# Nanobody variants against a putative Leptospira methylesterase/glutaminase

The target is the putative protein-glutamate methylesterase/protein-glutamine glutaminase from Leptospira interrogans serogroup Icterohaemorrhagiae serovar Lai.

Target sequence: MNYEAIVIGVSAGGINAMKTILPTLPTQFGIPIVIVQHIGARSDGEWFRILEKLCNIKIKEAEEKEEIKSGMVYVAPPNYHLLIEKDKTFSFSIGERVNFSRPSIDVLFETASEVYEDKLIGVILTGANSDGAQGLKKIKENGGLAVVQDPLTAEIALMPRSAIEATSVDYVLSLEKIAELFIRLDQNNLEQR

Starting nanobody (VHH), numbered sequentially: EVQLVESGGRLVRTGGSLRLSCAASGFSIRIYAMGWFRQAPGKEREVVAAIDRLGLFTWHADSVKGRFTISRDNAKNTVYLQMNSLKPEDTAVYYCAALTYYGDGPDNAKYWGQGTQVTVSS

Backbone model:
Amino acid sequence: MNYEAIVIGVSAGGINAMKTILPTLPTQFGIPIVIVQHIGARSDGEWFRILEKLCNIKIKEAEEKEEIKSGMVYVAPPNYHLLIEKDKTFSFSIGERVNFSRPSIDVLFETASEVYEDKLIGVILTGANSDGAQGLKKIKENGGLAVVQDPLTAEIALMPRSAIEATSVDYVLSLEKIAELFIRLDQNNLEQR
Amino acid sequence: EVQLVESGGRLVRTGGSLRLSCAASGFSIRIYAMGWFRQAPGKEREVVAAIDRLGLFTWHADSVKGRFTISRDNAKNTVYLQMNSLKPEDTAVYYCAALTYYGDGPDNAKYWGQGTQVTVSS
């Protein structure tokens, strides 16, 4: 099975969780990654700059109408929902907050699931609310892969626990094992070409 | 009907080797992590090994690590347990199971097999 995209939802503890995962990815890592980190509406959206300096792959803020390209990490801007369109470009919405959040993890996951279907990897990490649980369920229902950080290893376990309760996940793993999974899935894609 | 059928259990001498098979019917193992469990007489059932749905990770209990190897063949809808350097303590009924997810020390089984007896003699 060739996977075409990874979507990640995180909140409290998320910066440190991503510092464990993203720097391990090699320069040629091919699967695009799209991240919703819960951030306040007044944030300048620059939280990822320190993280980018630690990484071998490029991290940028998603732009409206931008094509989702292999080898890239995209982060949702503050105060907008980040959607994936059928042509695999980004769009933004200023609709109501979902699970008290904008960007919401559920909005990204549900729109990504409709586009990538069984070629999507959905990932829920540490966080302080249940946003993402319904989106991960939708990803699983559409045949995608559901990955959750082991709640025992999470800085804040509520988000991963909520996800496990909402659906039959495929993996419950430490951050280091999630990084290893990404690398192995990317290697499988290369072997299928 | 969902079914897991273990085979290959028999009497083996200490130090010997044995390969167990678990054939699934009525469902595809492609969508499950799979595990082997065992139950010795008078003891609780314990997890022995697990493998994720994609075959990327394996886990083995400390008591069998280095001696037993779980594997899967999704095309044949079958899971295997290769058992080397067998000890009398390995004597048990061995069960195949479909797990709900893969993690360290998986503990959630959805479907169970009927079991196959392995006896290790001195």

Nothing here comes from an assay: all structures and effects on binding are a model's predictions.

## Step 1: Thr100Lys

Modeling suggests that, with Thr100Lys, the binder loses affinity relative to the starting design. Either side chain at this CDR3 position only grazes target Val169, so lysine adds a charge without finding a partner. Meanwhile, binder Arg53 stops packing against target Leu145 and Asp170, and binder Tyr101 loses its contact with that aspartate, so the cost may be indirect. The start remains the best design so far.

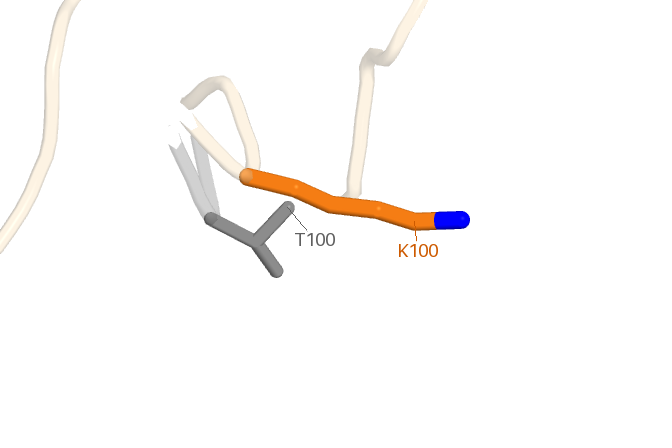
Thr100Lys, with the old side chain in gray and the new in orange; target residues, otherwise blue, are too distant to be drawn. In every panel, a dashed line is a polar contact in that particular model; the text counts only contacts that most of the models share.

## Step 2: Gly105Thr

The predicted outcome of Gly105Thr is a slightly more stable complex. Neither residue makes a lasting contact with the target at this stage, so the contacts don't explain the gain. Threonine is less flexible than glycine and might help hold CDR3 in shape. The substitution is carried forward.

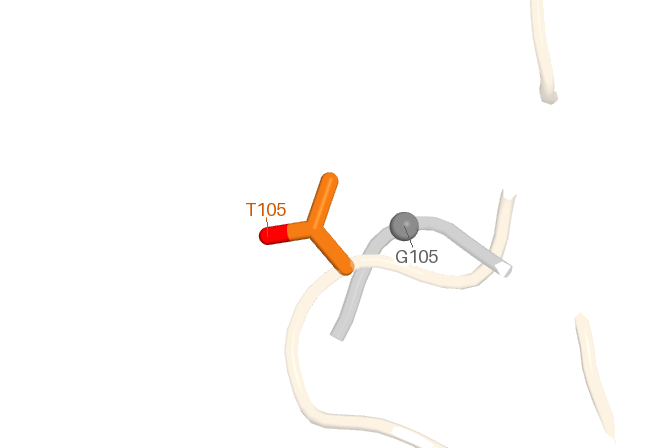
Gly105Thr, with no target residue near enough to draw.

## Step 3: Gly103Val

Gly103Val is worth a look, because it is predicted to impair binding compared with the best design so far. In CDR3, glycine brushes target Val172 and Leu173, whereas valine brushes only Val172. New contacts appear elsewhere, including a salt bridge from binder Asp104 to target Lys177, so the interface offers no clear reason for the loss. Perhaps the loop accommodates a branched side chain poorly. Gly103 stays.

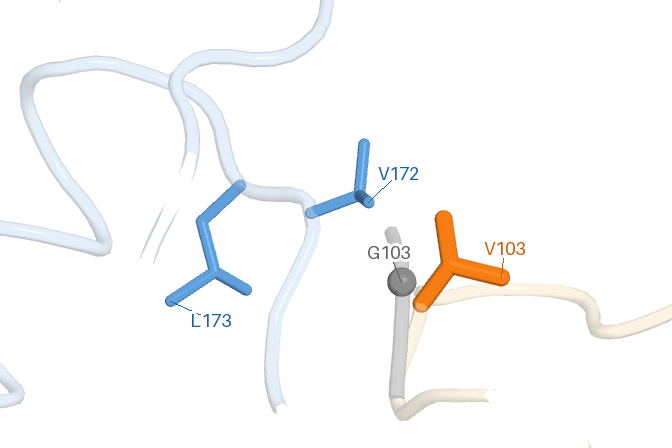
Gly103Val beside target Val172 and Leu173.

## Step 4: Arg53Val/Leu56Tyr/Thr100Phe/Tyr102Ser

With Arg53Val/Leu56Tyr/Thr100Phe/Tyr102Ser, modeling suggests that the binder loses affinity. In CDR2, Val53 touches target Tyr171 but gives up arginine's salt bridge to target Asp170 and its contact with Leu145. Binder Tyr56 keeps leucine's contacts and also reaches target Leu181 and Asn188.

In CDR3, Phe100 still only skims target Val169. Binder Ser102 preserves the backbone hydrogen bonds to target Asp170 and Val172 but no longer reaches Leu173. The missing salt bridge and aromatic ring are plausible costs, though no single substitution can be blamed. None is kept.

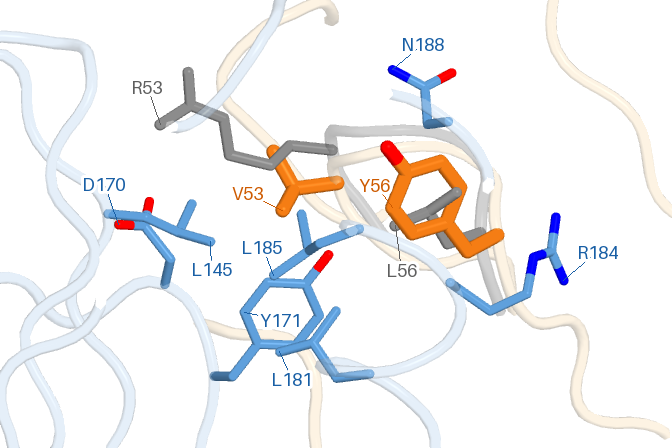
Leu56Tyr and Arg53Val, with target residues including Leu145, Asp170, Tyr171 and Arg184.

## Step 5: Arg53Lys

The computed outcome of Arg53Lys is a more stable complex. Like arginine, lysine lies against target Leu145 and Asp170, forms a salt bridge with the aspartate, and sits near the like charge of target Lys140. The unchanged contacts leave the gain unexplained, although lysine's smaller charged group may fit this mixed environment more easily. This becomes the best design so far.

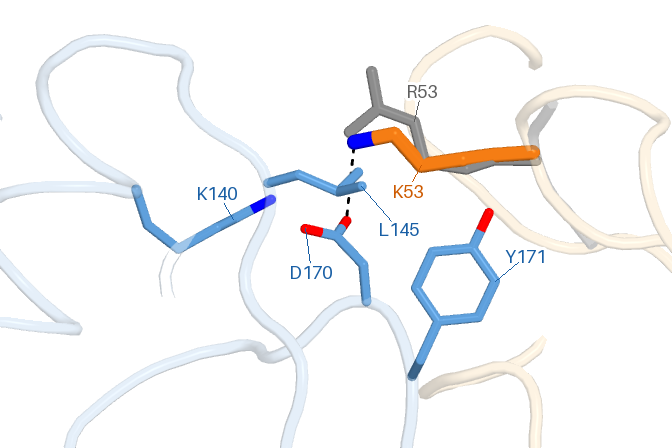
Arg53Lys among target Lys140, Leu145, Asp170 and Tyr171.

## Step 6: Gly103Ser

Gly103Ser is worth a look, because it hardly moves predicted binding. Serine rests against target Val172, and binder Asp104 gains a hydrogen bond to target Ser174 while escaping the like charge of target Asp150. However, binder Lys53 and Leu54 both lose contact with target Leu145, which may cancel those gains. Small, unbranched serine seems better tolerated than valine, but it is not adopted at this step.

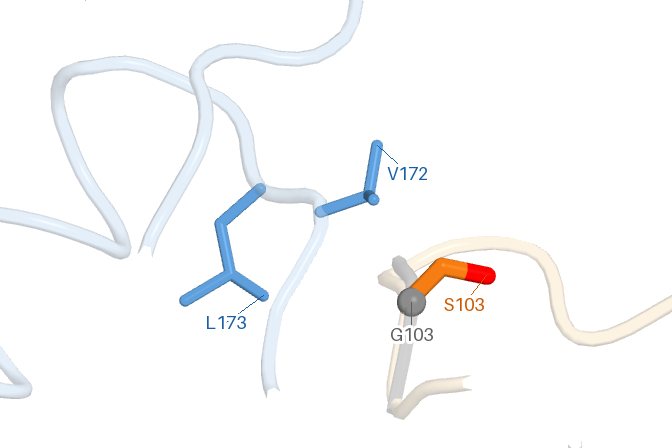
Gly103Ser next to target Val172 and Leu173.

## Step 7: Thr100Lys/Gly103Ser/Asp104Glu/Pro106Thr

Modeling suggests that the binder gains a little affinity with Thr100Lys/Gly103Ser/Asp104Glu/Pro106Thr. Whereas binder Asp104 sits near the negative charge of target Asp150, the longer Glu104 lies along target Lys177 and forms a salt bridge with it. Binder Lys100 and Ser103 make only glancing contacts, and position 106 has no steady partner before or after.

Trading repulsion for attraction is a reasonable explanation, particularly as neither Thr100Lys nor Gly103Ser helps alone. Still, Asp104Glu is not isolated, so the credit belongs to the set. All four are carried forward.

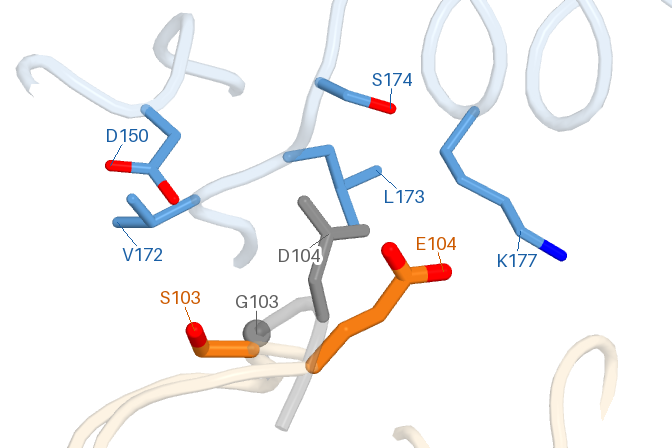
Asp104Glu and Gly103Ser, with target Asp150, Val172, Leu173, Ser174 and Lys177.

## Step 8: Tyr101Arg

The predicted outcome of Tyr101Arg is a much less stable complex. Tyrosine at this CDR3 position covers target Val169, Asp170 and Val172, while arginine holds on to Val172 alone and forms no salt bridge with the aspartate. A broad ring probably suits the two valines better than a flexible, charged chain does. Tyr101 stays.

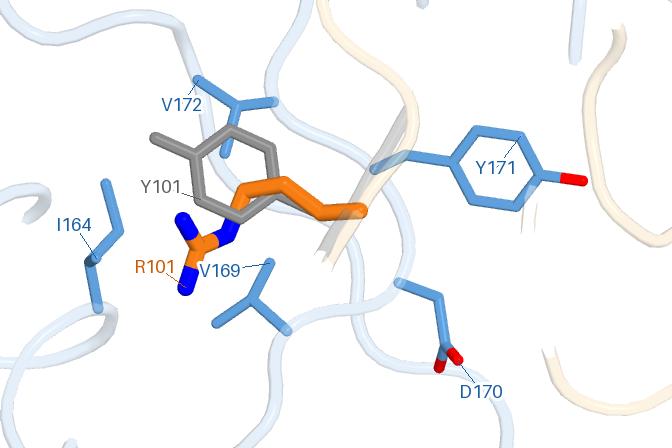
Tyr101Arg with target Ile164 and the stretch from Val169 to Val172.

## Step 9: Gly55Ser

Gly55Ser deserves a look, because it leaves modeled binding about where it is. This CDR2 position has no persistent target contact with either residue. Binder Phe57 slips off target Leu173 at little apparent cost, and the best design so far keeps its glycine.

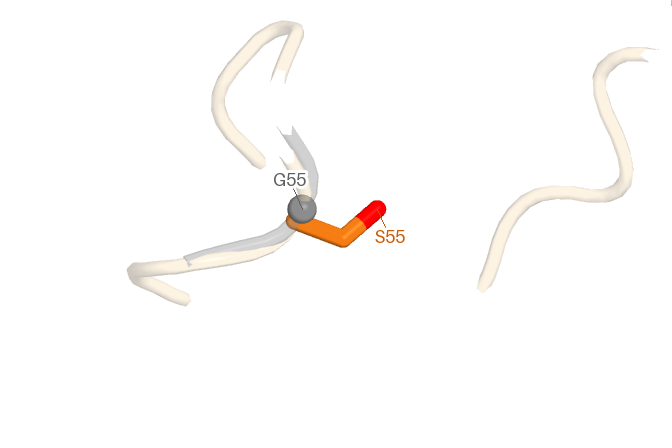
Gly55Ser, with no target residue close enough to show.

## Step 10: Glu104Phe

Modeling suggests a large loss of affinity upon Glu104Phe. The salt bridge and packing with target Lys177 disappear, and phenylalanine finds no steady contact to replace them. Binder Leu56 also stops packing against target Arg184. This part of the target seems to favor a complementary charge over hydrophobic bulk, and Glu104 is retained.

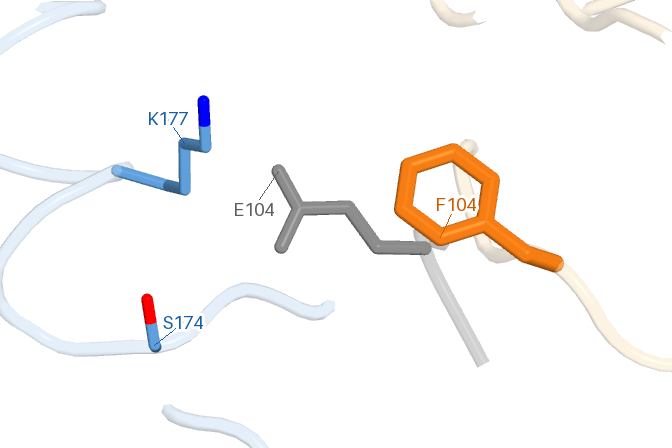
Glu104Phe near target Ser174 and Lys177.

## Step 11: Leu54Ile/Phe57Gln/Tyr102Leu/Glu104Gln

The computed outcome of Leu54Ile/Phe57Gln/Tyr102Leu/Glu104Gln is a strongly destabilized complex. The variant cannot be placed reliably on the target, so only the old contacts are informative. Binder Leu54 touches target Leu145, and binder Phe57 spans target Leu173, Glu180, Leu181 and Arg184. Binder Tyr102 lies against target Tyr171 and Leu173, and binder Glu104 pairs with target Lys177. Removing two rings and a charge together may be too much, but their shares cannot be separated. The set is dropped.

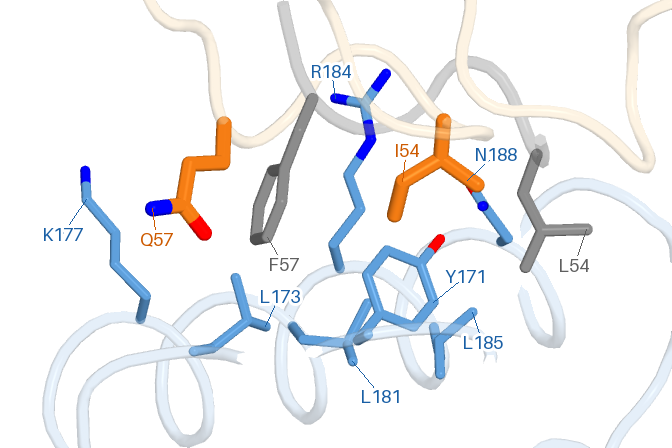
Phe57Gln and Leu54Ile, with target residues including Tyr171, Leu173, Leu181 and Arg184.

## Step 12: Glu104Tyr

Glu104Tyr is worth a look, because it is predicted to impair binding severely. Like phenylalanine, tyrosine forfeits the salt bridge to target Lys177 and settles nowhere else on the target, despite its hydroxyl. Binder Tyr102 also loses its backbone hydrogen bond to target Val172, suggesting that the disturbance spreads along CDR3. Glu104 stays.

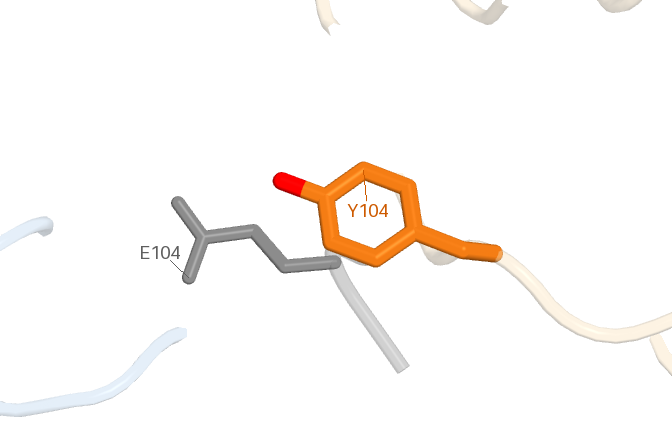
Glu104Tyr, with the old binder overlaid on the new pose and no target residue near enough to draw.

## Step 13: Ile31Asn/Lys53Arg/Phe57Ile/Tyr101Trp

Modeling suggests that the binder roughly retains its affinity with Ile31Asn/Lys53Arg/Phe57Ile/Tyr101Trp. Position 31 in CDR1 has no steady contact either way, and binder Arg53 keeps the salt bridge to target Asp170. Binder Ile57 holds target Arg184 and picks up Tyr171, but loses Leu173, Glu180 and Leu181. Binder Trp101 keeps target Val169 and Val172 while exchanging Asp170 for Ile164 and Tyr171.

The larger ring at 101 may offset losses at 53 and 57, though that balance is an inference. The best design so far is unchanged.

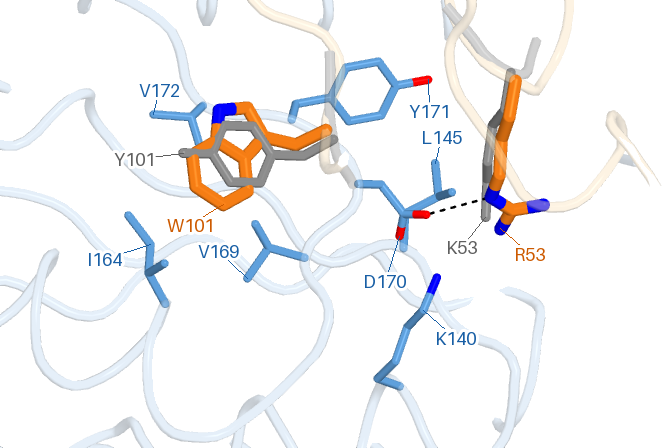
Tyr101Trp and Lys53Arg, with target residues including Lys140, Ile164, Val169, Asp170 and Val172.

## Step 14: Tyr101Phe

The predicted outcome of Tyr101Phe is a complex of about the same stability. Phenylalanine covers target Val169, Asp170 and Val172 just as tyrosine does. Taken with the arginine result, this suggests that the ring matters and the hydroxyl is dispensable. Tyr101 is kept.

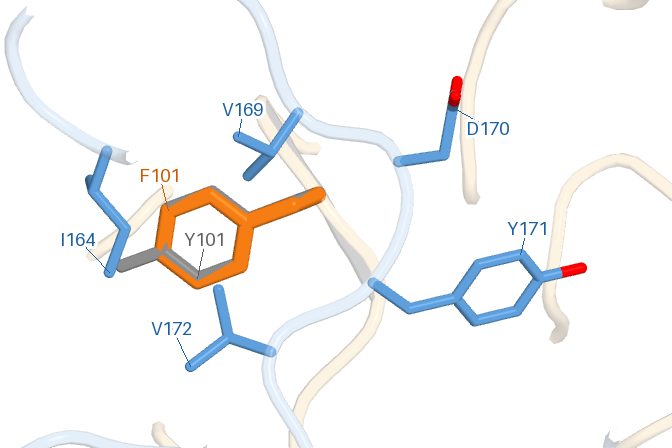
Tyr101Phe alongside target Ile164, Val169, Asp170, Tyr171 and Val172.

## Step 15: Asp107Phe

Asp107Phe merits a look, because it is predicted to improve binding. Neither residue at this CDR3 position steadily touches the target, and elsewhere binder Phe57 merely trades target Leu173 for Lys177. The contacts don't account for the gain, which might come from a change in loop shape or charge. The substitution is kept.

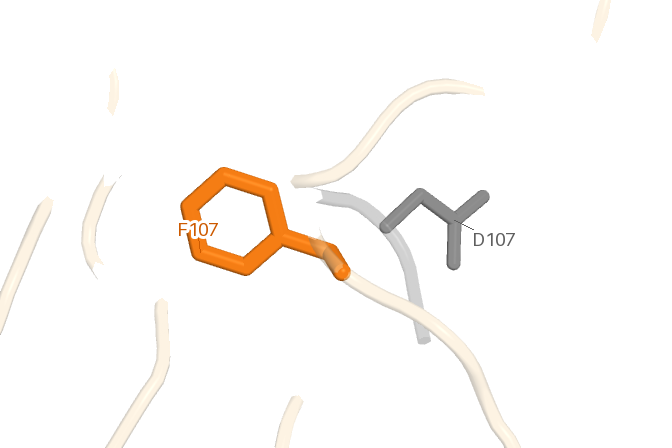
Asp107Phe, with no target residue within drawing range.

## The best design and what the target favors

The top-ranked variant carries Arg53Lys/Thr100Lys/Gly103Ser/Asp104Glu/Gly105Thr/Pro106Thr/Asp107Phe. Its predicted binding is far better than the start's, and its interface is modeled with confidence.

Final sequence: EVQLVESGGRLVRTGGSLRLSCAASGFSIRIYAMGWFRQAPGKEREVVAAIDKLGLFTWHADSVKGRFTISRDNAKNTVYLQMNSLKPEDTAVYYCAALKYYSETTFNAKYWGQGTQVTVSS

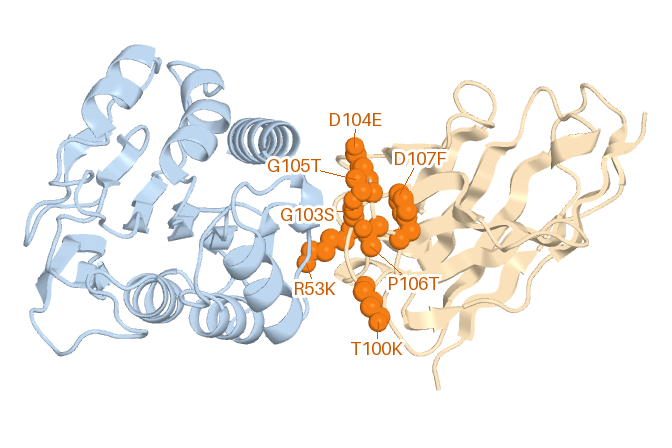
The whole final complex, with the target in pale blue, the binder in pale orange and side chains that differ from the start as orange spheres.

The predictions favor a CDR3 that pairs with the target's backbone, as binder Tyr102 does at target Asp170 and Val172 while resting against Tyr171 and Leu173. They also favor an aromatic ring at binder position 101, over target Val169 and Val172, and glutamate at 104, facing target Lys177. Threonine is slightly preferred to glycine at 105, and in the final model it hydrogen-bonds to target Asp150. Phenylalanine is preferred to aspartate at 107, despite having no steady contact.

In CDR2, the predictions favor lysine over arginine at 53, opposite target Asp170. Binder Asp52 hydrogen-bonds to target Tyr171, and the hydrophobic binder residues Leu56 and Phe57 cover the target helix around Arg184, although none of these three is varied alone.

The clearest choices to avoid, by these predictions, are arginine at 101, phenylalanine or tyrosine at 104 and, less severely, valine at 103. Combinations that remove the ring at 102 along with a salt bridge are also disfavored.